Researcher: The target is a bacterial HTH arsR-type domain-containing protein: MSPRKCVNLESSESTPVPDRSQDDAELARLAWAIAHPARVRILRLLLAQEACVCGDLVSQLDLAQSTVSQHLKILKESGLVVGEIDGVKTCYGVNPAALRRLRVLIAEF

The starting binder is a nanobody, numbered sequentially along its chain: EVQLVESGGGLVQPGGSLRLSCAASGFHFFIFPMSWVRQAPGKGLEWVATISSRGGSTYYVDSVKGRFTISRDNAKKSLYLQMNSLRAEDTAVYYCARLKSRRRSPRSVDGISHRGQGTLVTVSS

Structure prediction before any mutation:
């Protein structure tokens, strides 16, 4: 009785899916933060100034103050917007590293 | 705490060059326009140059246009002033300044919220 010979079969017609669970979560978080027209508009307003934008964003948007505040909170929690205290008020700006990260994550599709 | 630390000053002959640096910490540097201001011996503060938060716009006092270049590196949280063709009247303590976020002229010393300790530039034969 001959020793068994090993049968060598290679069948790999699909590419293994990389483990991207951290990147997927990060993409979902950033994408969620921009998934509202008002938040896109806020980002455009902040980017247009090339400065820390202080004062009433409400006056430049046709939205209630509470609504603008909720949108800013979402954007800040995502990391897309940062705030700094300037006297008695907070000023805001876009975090360009976070925008760049979002572009990179989208481009990997 | 906001900190601004200037360096690169020194003694230089007329016509010479210096590059000033400012290291920023304690705040989100990349969202603030920044300025260089200077104080000559026995005089008040004079605005020299301003750069927008992303570097898209630069502004200079007329006496330094064509000789000085303001720049920034937001990744390194650094502000720079390249000074060429230096003159005796450029002798001053140079300060890195963060501007208040209220709508103030980019060409003024009145809107400074924070500045460093300064670095001395002496232009002399």
């Amino acid at each position: 009785m001959s020793p068994r010979k090993c049968v060598n079969l290679e069948s790999s017609e699909s590419t293994p899916v990389p483990d991207r669970s951290q990147d997927d979560a990060e993409l979902a978080r950033l994408a969620w933060a921009i998934a509202h027209p008002a938040r896109v508009r806020i980002l455009r307003l902040l980017l247009a100034q090339e400065a820390c934008v202080c004062g009433d964003l409400v006056s430049q948007l046709d939205l209630a103050q509470s609504t603008v505040s909720q949108h800013l909170k979402i954007l800040k929690e995502s990391g897309l917007v940062v705030g700094e205290i300037d006297g008695v008020k907070t000023c805001y700006g876009v975090n360009p590293a976070a925008l760049r990260r979002l572009r990179v994550l989208i481009a990997e599709f | 705490e906001v900190q601004l630390v200037e360096s690169g000053g020194g003694l230089v002959q007329p016509g010479g060059s210096l590059r000033l640096s400012c290291a920023a910490s304690g705040f989100h540097f990349f969202i603030f326009p920044m300025s260089w201001v200077r104080q000559a011996p026995g005089k008040g503060l004079e605005w020299v140059a301003t750069i927008s938060s992303r570097g898209g716009s630069t502004y200079y006092v007329d006496s330094v246009k064509g000789r000085f270049t303001i720049s920034r590196d937001n990744a390194k949280k650094s502000l720079y002033l390249q000074m060429n063709s230096l003159r005796a009247e450029d002798t001053a303590v140079y300060y890195c300044a963060r501007l208040k976020s209220r709508r103030r002229s980019p060409r003024s010393v009145d809107g400074i919220s924070h500045r460093g300790q300064g670095t001395l530039v002496t232009v002399s034969s």

Modeller: Every structure and binding outcome here comes from prediction rather than measurement.

Researcher: Consider S53->A + R103->V in the binder. Does it raise, lower or preserve binding?

Modeller: It lowers predicted binding. In the starting design, our incumbent, the side chain of S53 in CDR2 hydrogen-bonds to the backbone of target loop residues E50 and A51, while R103 in CDR3 has no lasting contact. Losing the serine hydroxyl is the likelier cause, but the replacements come together and the mutant cannot be placed reliably on the target.

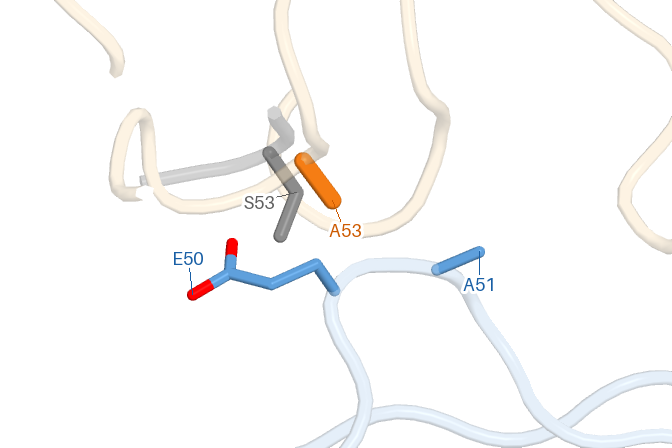
S53->A beside target E50 and A51, with the old side chain gray, the new one orange and target residues blue. Each close-up shows one of several predicted models, with close polar atoms joined by dashes; a bond that most other predictions lack is treated as absent in the text.

Researcher: Is the binder improved by S101->A?

Modeller: It appears not; predicted binding is about the same. S101 in CDR3 rests against target C52, D86 and C91, and hydrogen-bonds to D86 through both backbone and side chain. Alanine keeps everything but the side-chain bond, so this hydroxyl seems dispensable. The incumbent stays.

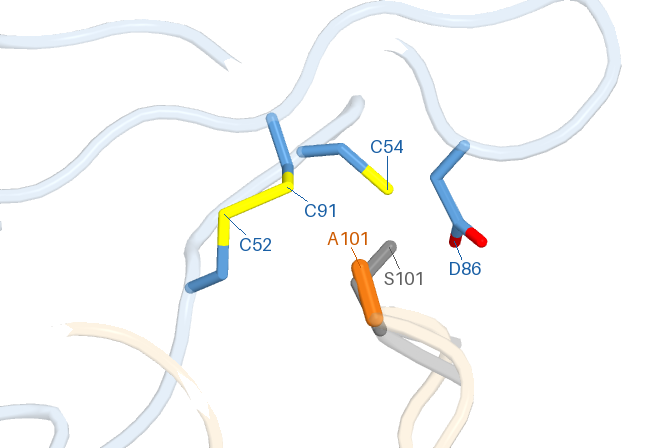
S101->A with target C52, C54, D86 and C91.

Researcher: Should I expect S52->Y + R54->E to boost binding?

Modeller: No, expect a steep decline. Binder S52 hydrogen-bonds to target E50, while binder R54 forms a salt bridge with that glutamate and bonds to the backbone of target L47. The mutant has no dependable pose. Plausibly the new glutamate repels E50, the tyrosine crowds it, or both.

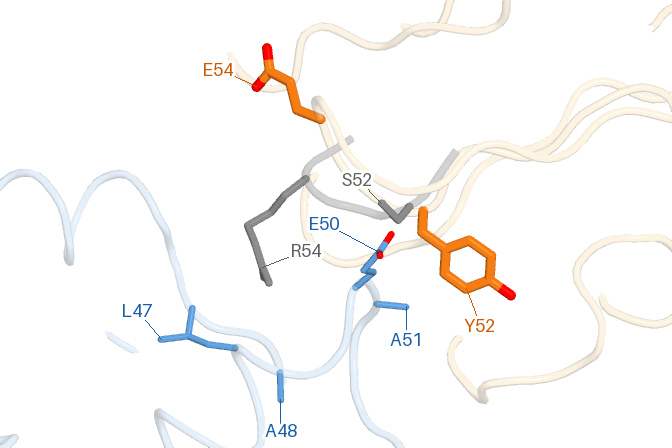
S52->Y + R54->E with target L47, A48, E50 and A51.

Researcher: Does F27->L + K100->N reduce the binder's hold on the target?

Modeller: No, the predicted hold is essentially unaffected. Before and after, binder position 27 only grazes target E84, and position 100 only grazes target D86. Binder R98 gains a salt bridge to D86, perhaps offset by binder H28 losing its side-chain bond to E84 and S101 its packing against D86. Neither replacement is kept.

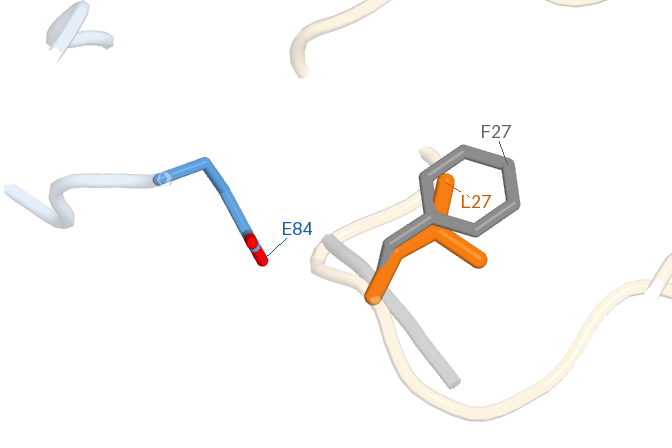
F27->L with target E84.

Researcher: Classify F30->H + G56->K as affinity-enhancing, affinity-reducing or neutral.

Modeller: Neutral, as modelled, so the incumbent stands. F30 in CDR1 lies against target V82, N95 and P96. Histidine retains the P96 contact and adds a hydrogen bond to the backbone of target V94. Binder K56 keeps glycine's backbone bond to target E50 and also leans against it. These gains may make up for the lost packing.

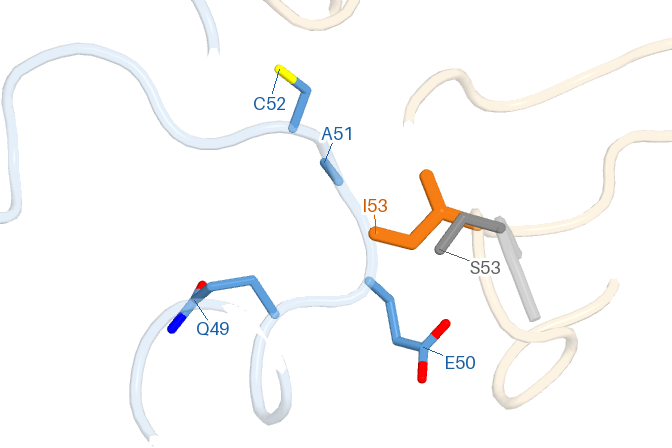
S53->I with target Q49, E50, A51 and C52.

Researcher: Consider H28->M.

Modeller: That sequence of mutants skips one, so here is the conversation in its proper order from F27->G + S53->I, which precedes the F30->H pair and starts from the same incumbent. It is predicted to be strongly affinity-reducing, with no trustworthy pose. Isoleucine cannot supply the binder serine's hydroxyl bonds to the target backbone, and glycine may loosen CDR1, but the pair does not separate these effects.

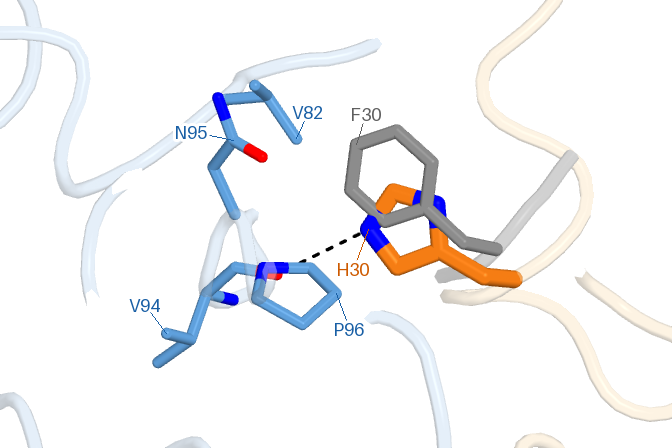
F30->H with target V82, V94, N95 and P96.

Researcher: Is the binder improved by H28->M, then?

Modeller: It appears not; predicted binding worsens greatly. H28 in CDR1 sits against the target strand carrying V82 and E84, and bonds to E84 through both backbone and side chain. With methionine, no convincing complex emerges. A flexible chain may be a poor substitute for a flat, polar ring here.

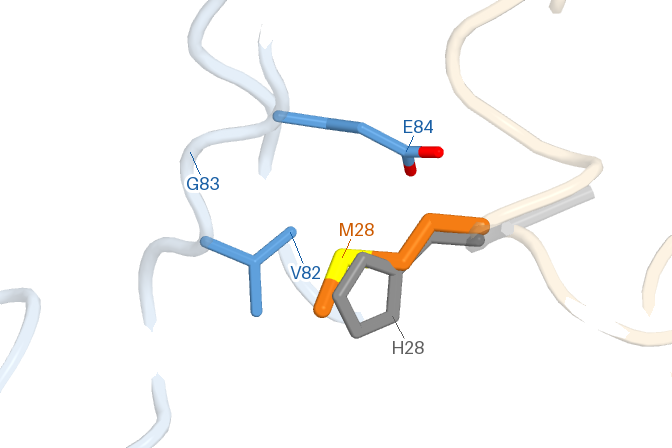
H28->M with target V82, G83 and E84.

Researcher: Should I expect F32->H + P33->R to boost binding?

Modeller: No, expect a decline. Binder F32 nestles against target C52, E84 and C91. Histidine keeps C52 and hydrogen-bonds to E84, but gives up C91. Arginine at 33 contacts target A51, as proline does. Elsewhere, binder R98 gains a salt bridge to E84, and S101 stops packing against target D86. The new polar contacts may not repay the lost nonpolar packing, though either replacement could be responsible.

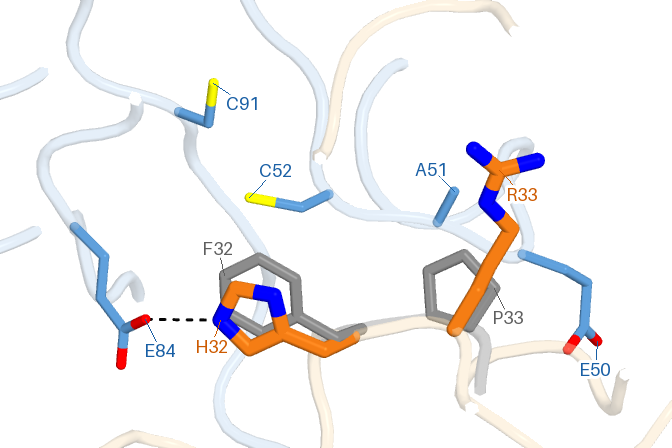
F32->H + P33->R with target E50, A51, C52, E84 and C91.

Researcher: Does R102->D weaken the hold?

Modeller: No, the predicted hold becomes firmer, and this mutant becomes the incumbent. Either residue at this CDR3 position merely brushes target D86, but binder R98 now forms a salt bridge with D86. The benefit therefore looks indirect: reversing one charge in an arginine-rich loop may help R98 settle against the target.

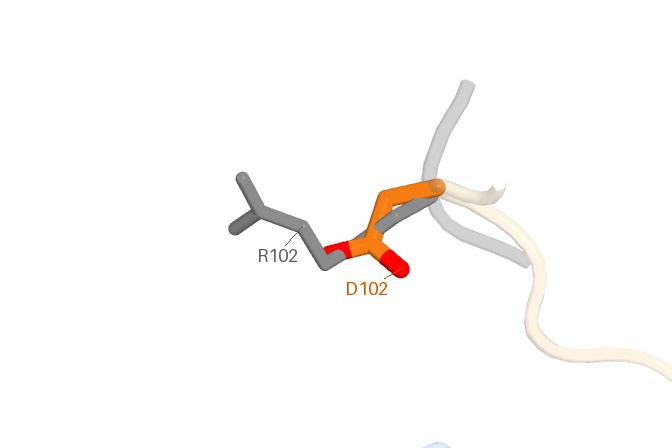
R102->D, with no target residue close enough to be drawn.

Researcher: How would you classify the effect of S52->G on affinity?

Modeller: Affinity-enhancing in the prediction, so G52 joins D102 in the incumbent. Serine bonds to and packs against target E50, whereas glycine hardly reaches it. Binder S57 gains a backbone bond to E50 as binder R54 loses one. Removing the side chain may let CDR2 arrange its backbone more comfortably around the glutamate.

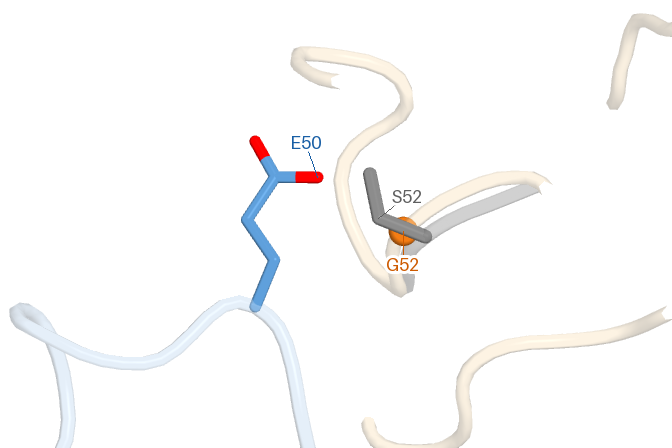
S52->G with target E50.

Researcher: Consider R54->N + G56->K. Does binding rise, fall or hold?

Modeller: Predicted binding falls sharply. Binder R54 lies along target L47 and E50 and bonds to the backbones of L47 and Q49; the shorter asparagine keeps only the Q49 bond. Lysine at 56 loses glycine's backbone bond to E50. CDR1 also loses contacts with target E84, while gaining others with V94 and D86. Since K56 is tolerated in an earlier pair, suspicion falls on N54, but the incumbent has changed since then.

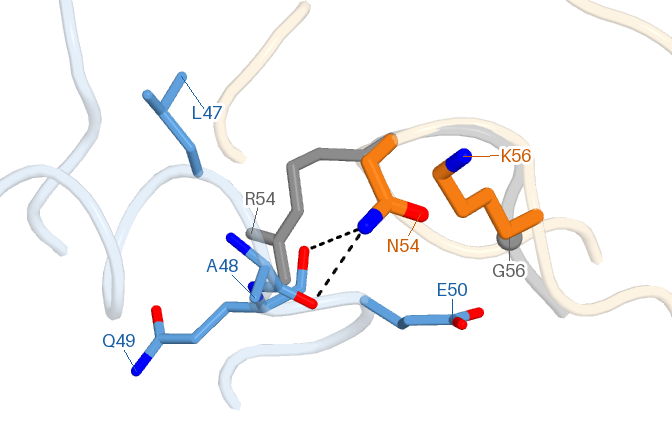
R54->N + G56->K, with the old binder laid onto the new pose, beside target L47, A48, Q49 and E50.

Researcher: Is the binder improved by F30->I?

Modeller: It appears not; modelled binding worsens. Phenylalanine covers target V82, N95 and P96, while isoleucine only skims the last two. Binder H28 and I31 also stop packing against target E84. Hydrophobicity alone seems insufficient without the ring's reach and flat face.

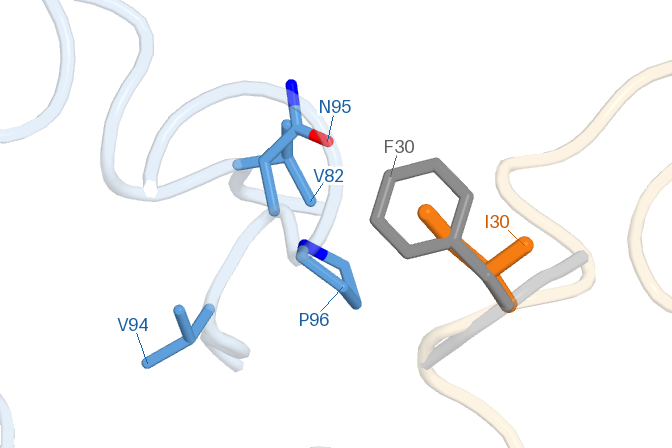
F30->I with target V82, V94, N95 and P96.

Researcher: Should I expect a boost from H28->Y?

Modeller: No, expect little change, and the incumbent stays. Tyrosine keeps the packing against target V82 but loses histidine's contacts with E84. Binder R54 regains its salt bridge to target E50, though CDR2 packs less against that residue. Given the methionine result, a ring at 28 may matter more than histidine's particular hydrogen bond.

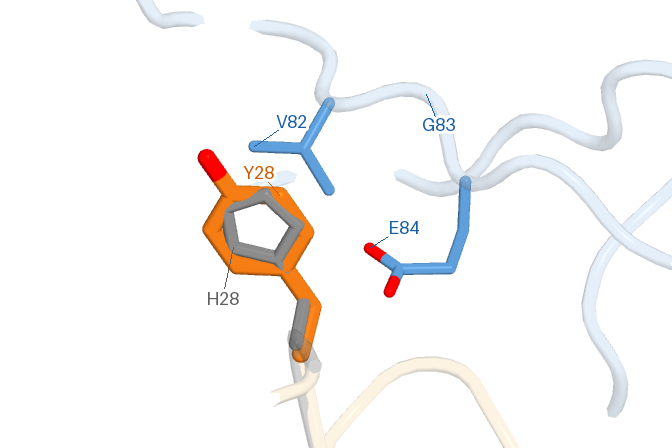
H28->Y with target V82, G83 and E84.

Researcher: Does S53->I on its own reduce the hold?

Modeller: Yes, the predicted hold is greatly reduced. Isoleucine preserves the backbone-to-backbone bond with target E50 and packs against E50 and A51, but serine's side-chain bonds to their backbone disappear. Binder S57 also loses its bond to E50. This suggests the site needs a small hydroxyl, consistent with both earlier mutants lacking S53.

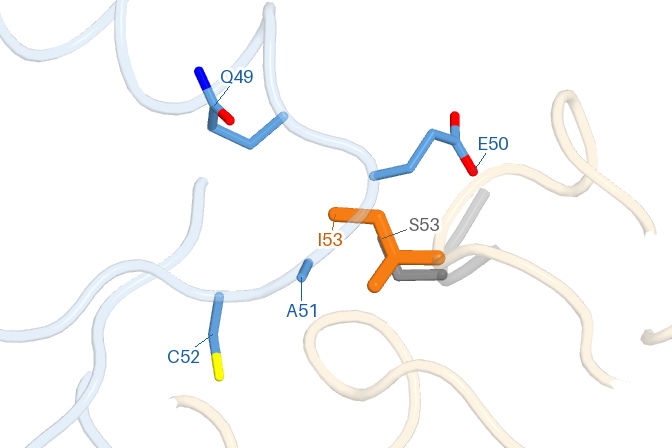
S53->I with target Q49, E50, A51 and C52.

Researcher: Classify H28->Y + P33->M: enhancing, reducing or neutral?

Modeller: Enhancing for predicted affinity, and both replacements enter the incumbent. Binder Y28 keeps the packing against target V82 and the backbone bond to E84, though not histidine's other E84 contacts. Binder M33 meets target A51, as proline does. Because Y28 alone is neutral, the gain points to methionine, by itself or together with tyrosine. It may fit A51 more snugly, but the contacts do not settle why.

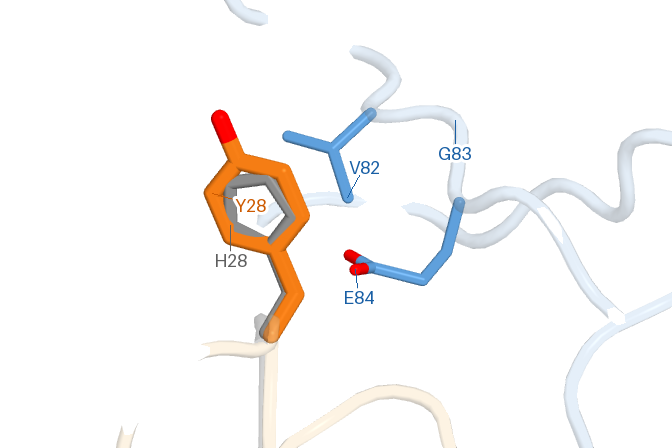
H28->Y with target V82, G83 and E84.

Researcher: Consider M33->Y. Does it raise, lower or preserve binding?

Modeller: It lowers predicted binding by a large margin. Tyrosine touches target E50 as well as A51, but binder S53 loses its hydrogen bond to the A51 backbone. The bulky ring probably disturbs that serine's seating, at a cost the added contact cannot cover.

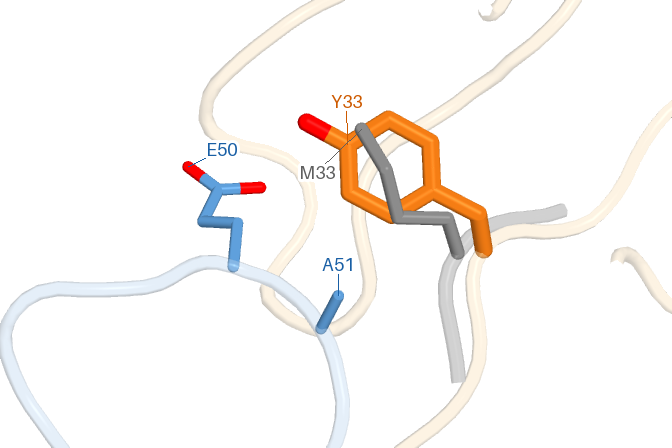
M33->Y with target E50 and A51.

Researcher: Is the binder improved by F30->V?

Modeller: It appears not; computed binding worsens. Valine reaches only target P96, giving up phenylalanine's contacts with V82 and N95. Like isoleucine, it seems unable to span this patch.

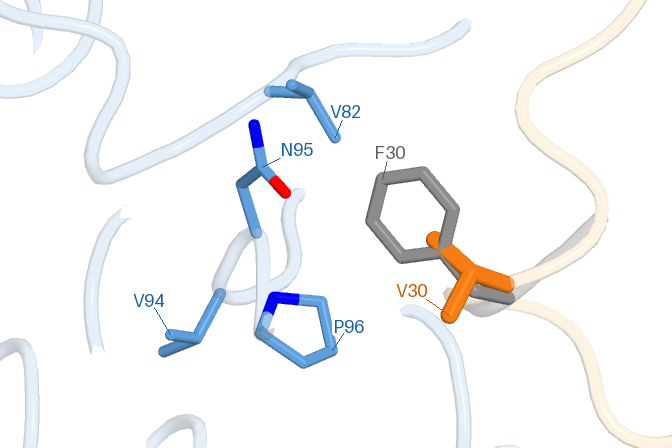
F30->V with target V82, V94, N95 and P96.

Researcher: Which design comes out best overall?

Modeller: The incumbent carrying H28->Y + P33->M + S52->G + R102->D, which has a confidently modelled interface and is predicted to bind far better than the start: EVQLVESGGGLVQPGGSLRLSCAASGFYFFIFMMSWVRQAPGKGLEWVATIGSRGGSTYYVDSVKGRFTISRDNAKKSLYLQMNSLRAEDTAVYYCARLKSDRRSPRSVDGISHRGQGTLVTVSS

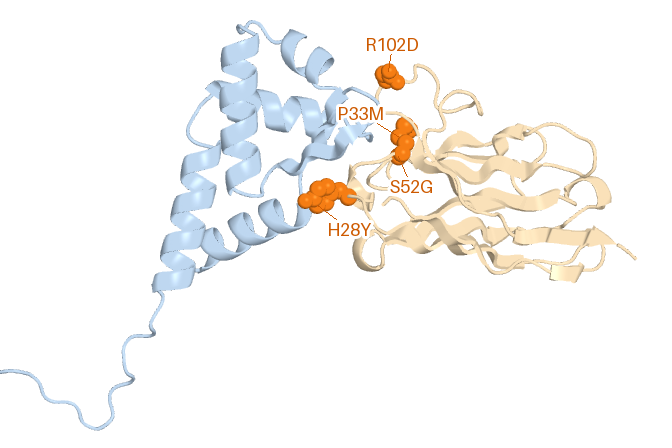
The whole final complex, with the target pale blue, the binder pale orange and side chains that differ from the start as orange spheres.

Researcher: What does this target want from a binder?

Modeller: The predictions favor a CDR2 that cradles target E50 with backbone hydrogen bonds. That means glycine at binder position 52, serine at 53 to bond to the target loop's backbone, and arginine at 54 to reach target L47 and Q49.

In CDR1, they favor rings at 28 and 30 over the target surface around V82 and P96, phenylalanine at 32 against target C52 and C91, and flexible, nonpolar methionine at 33 beside target A51. Binder I31 pairs its backbone with target C52, though no mutant tests it. In CDR3, they favor aspartate at 102, apparently helping binder R98 pair with target D86, while the hydroxyl at 101 is optional.

They disfavor isoleucine at 53, methionine at 28, branched aliphatic residues at 30 and tyrosine at 33. Replacing binder R54 or F32 also looks risky, although that evidence comes only from paired replacements.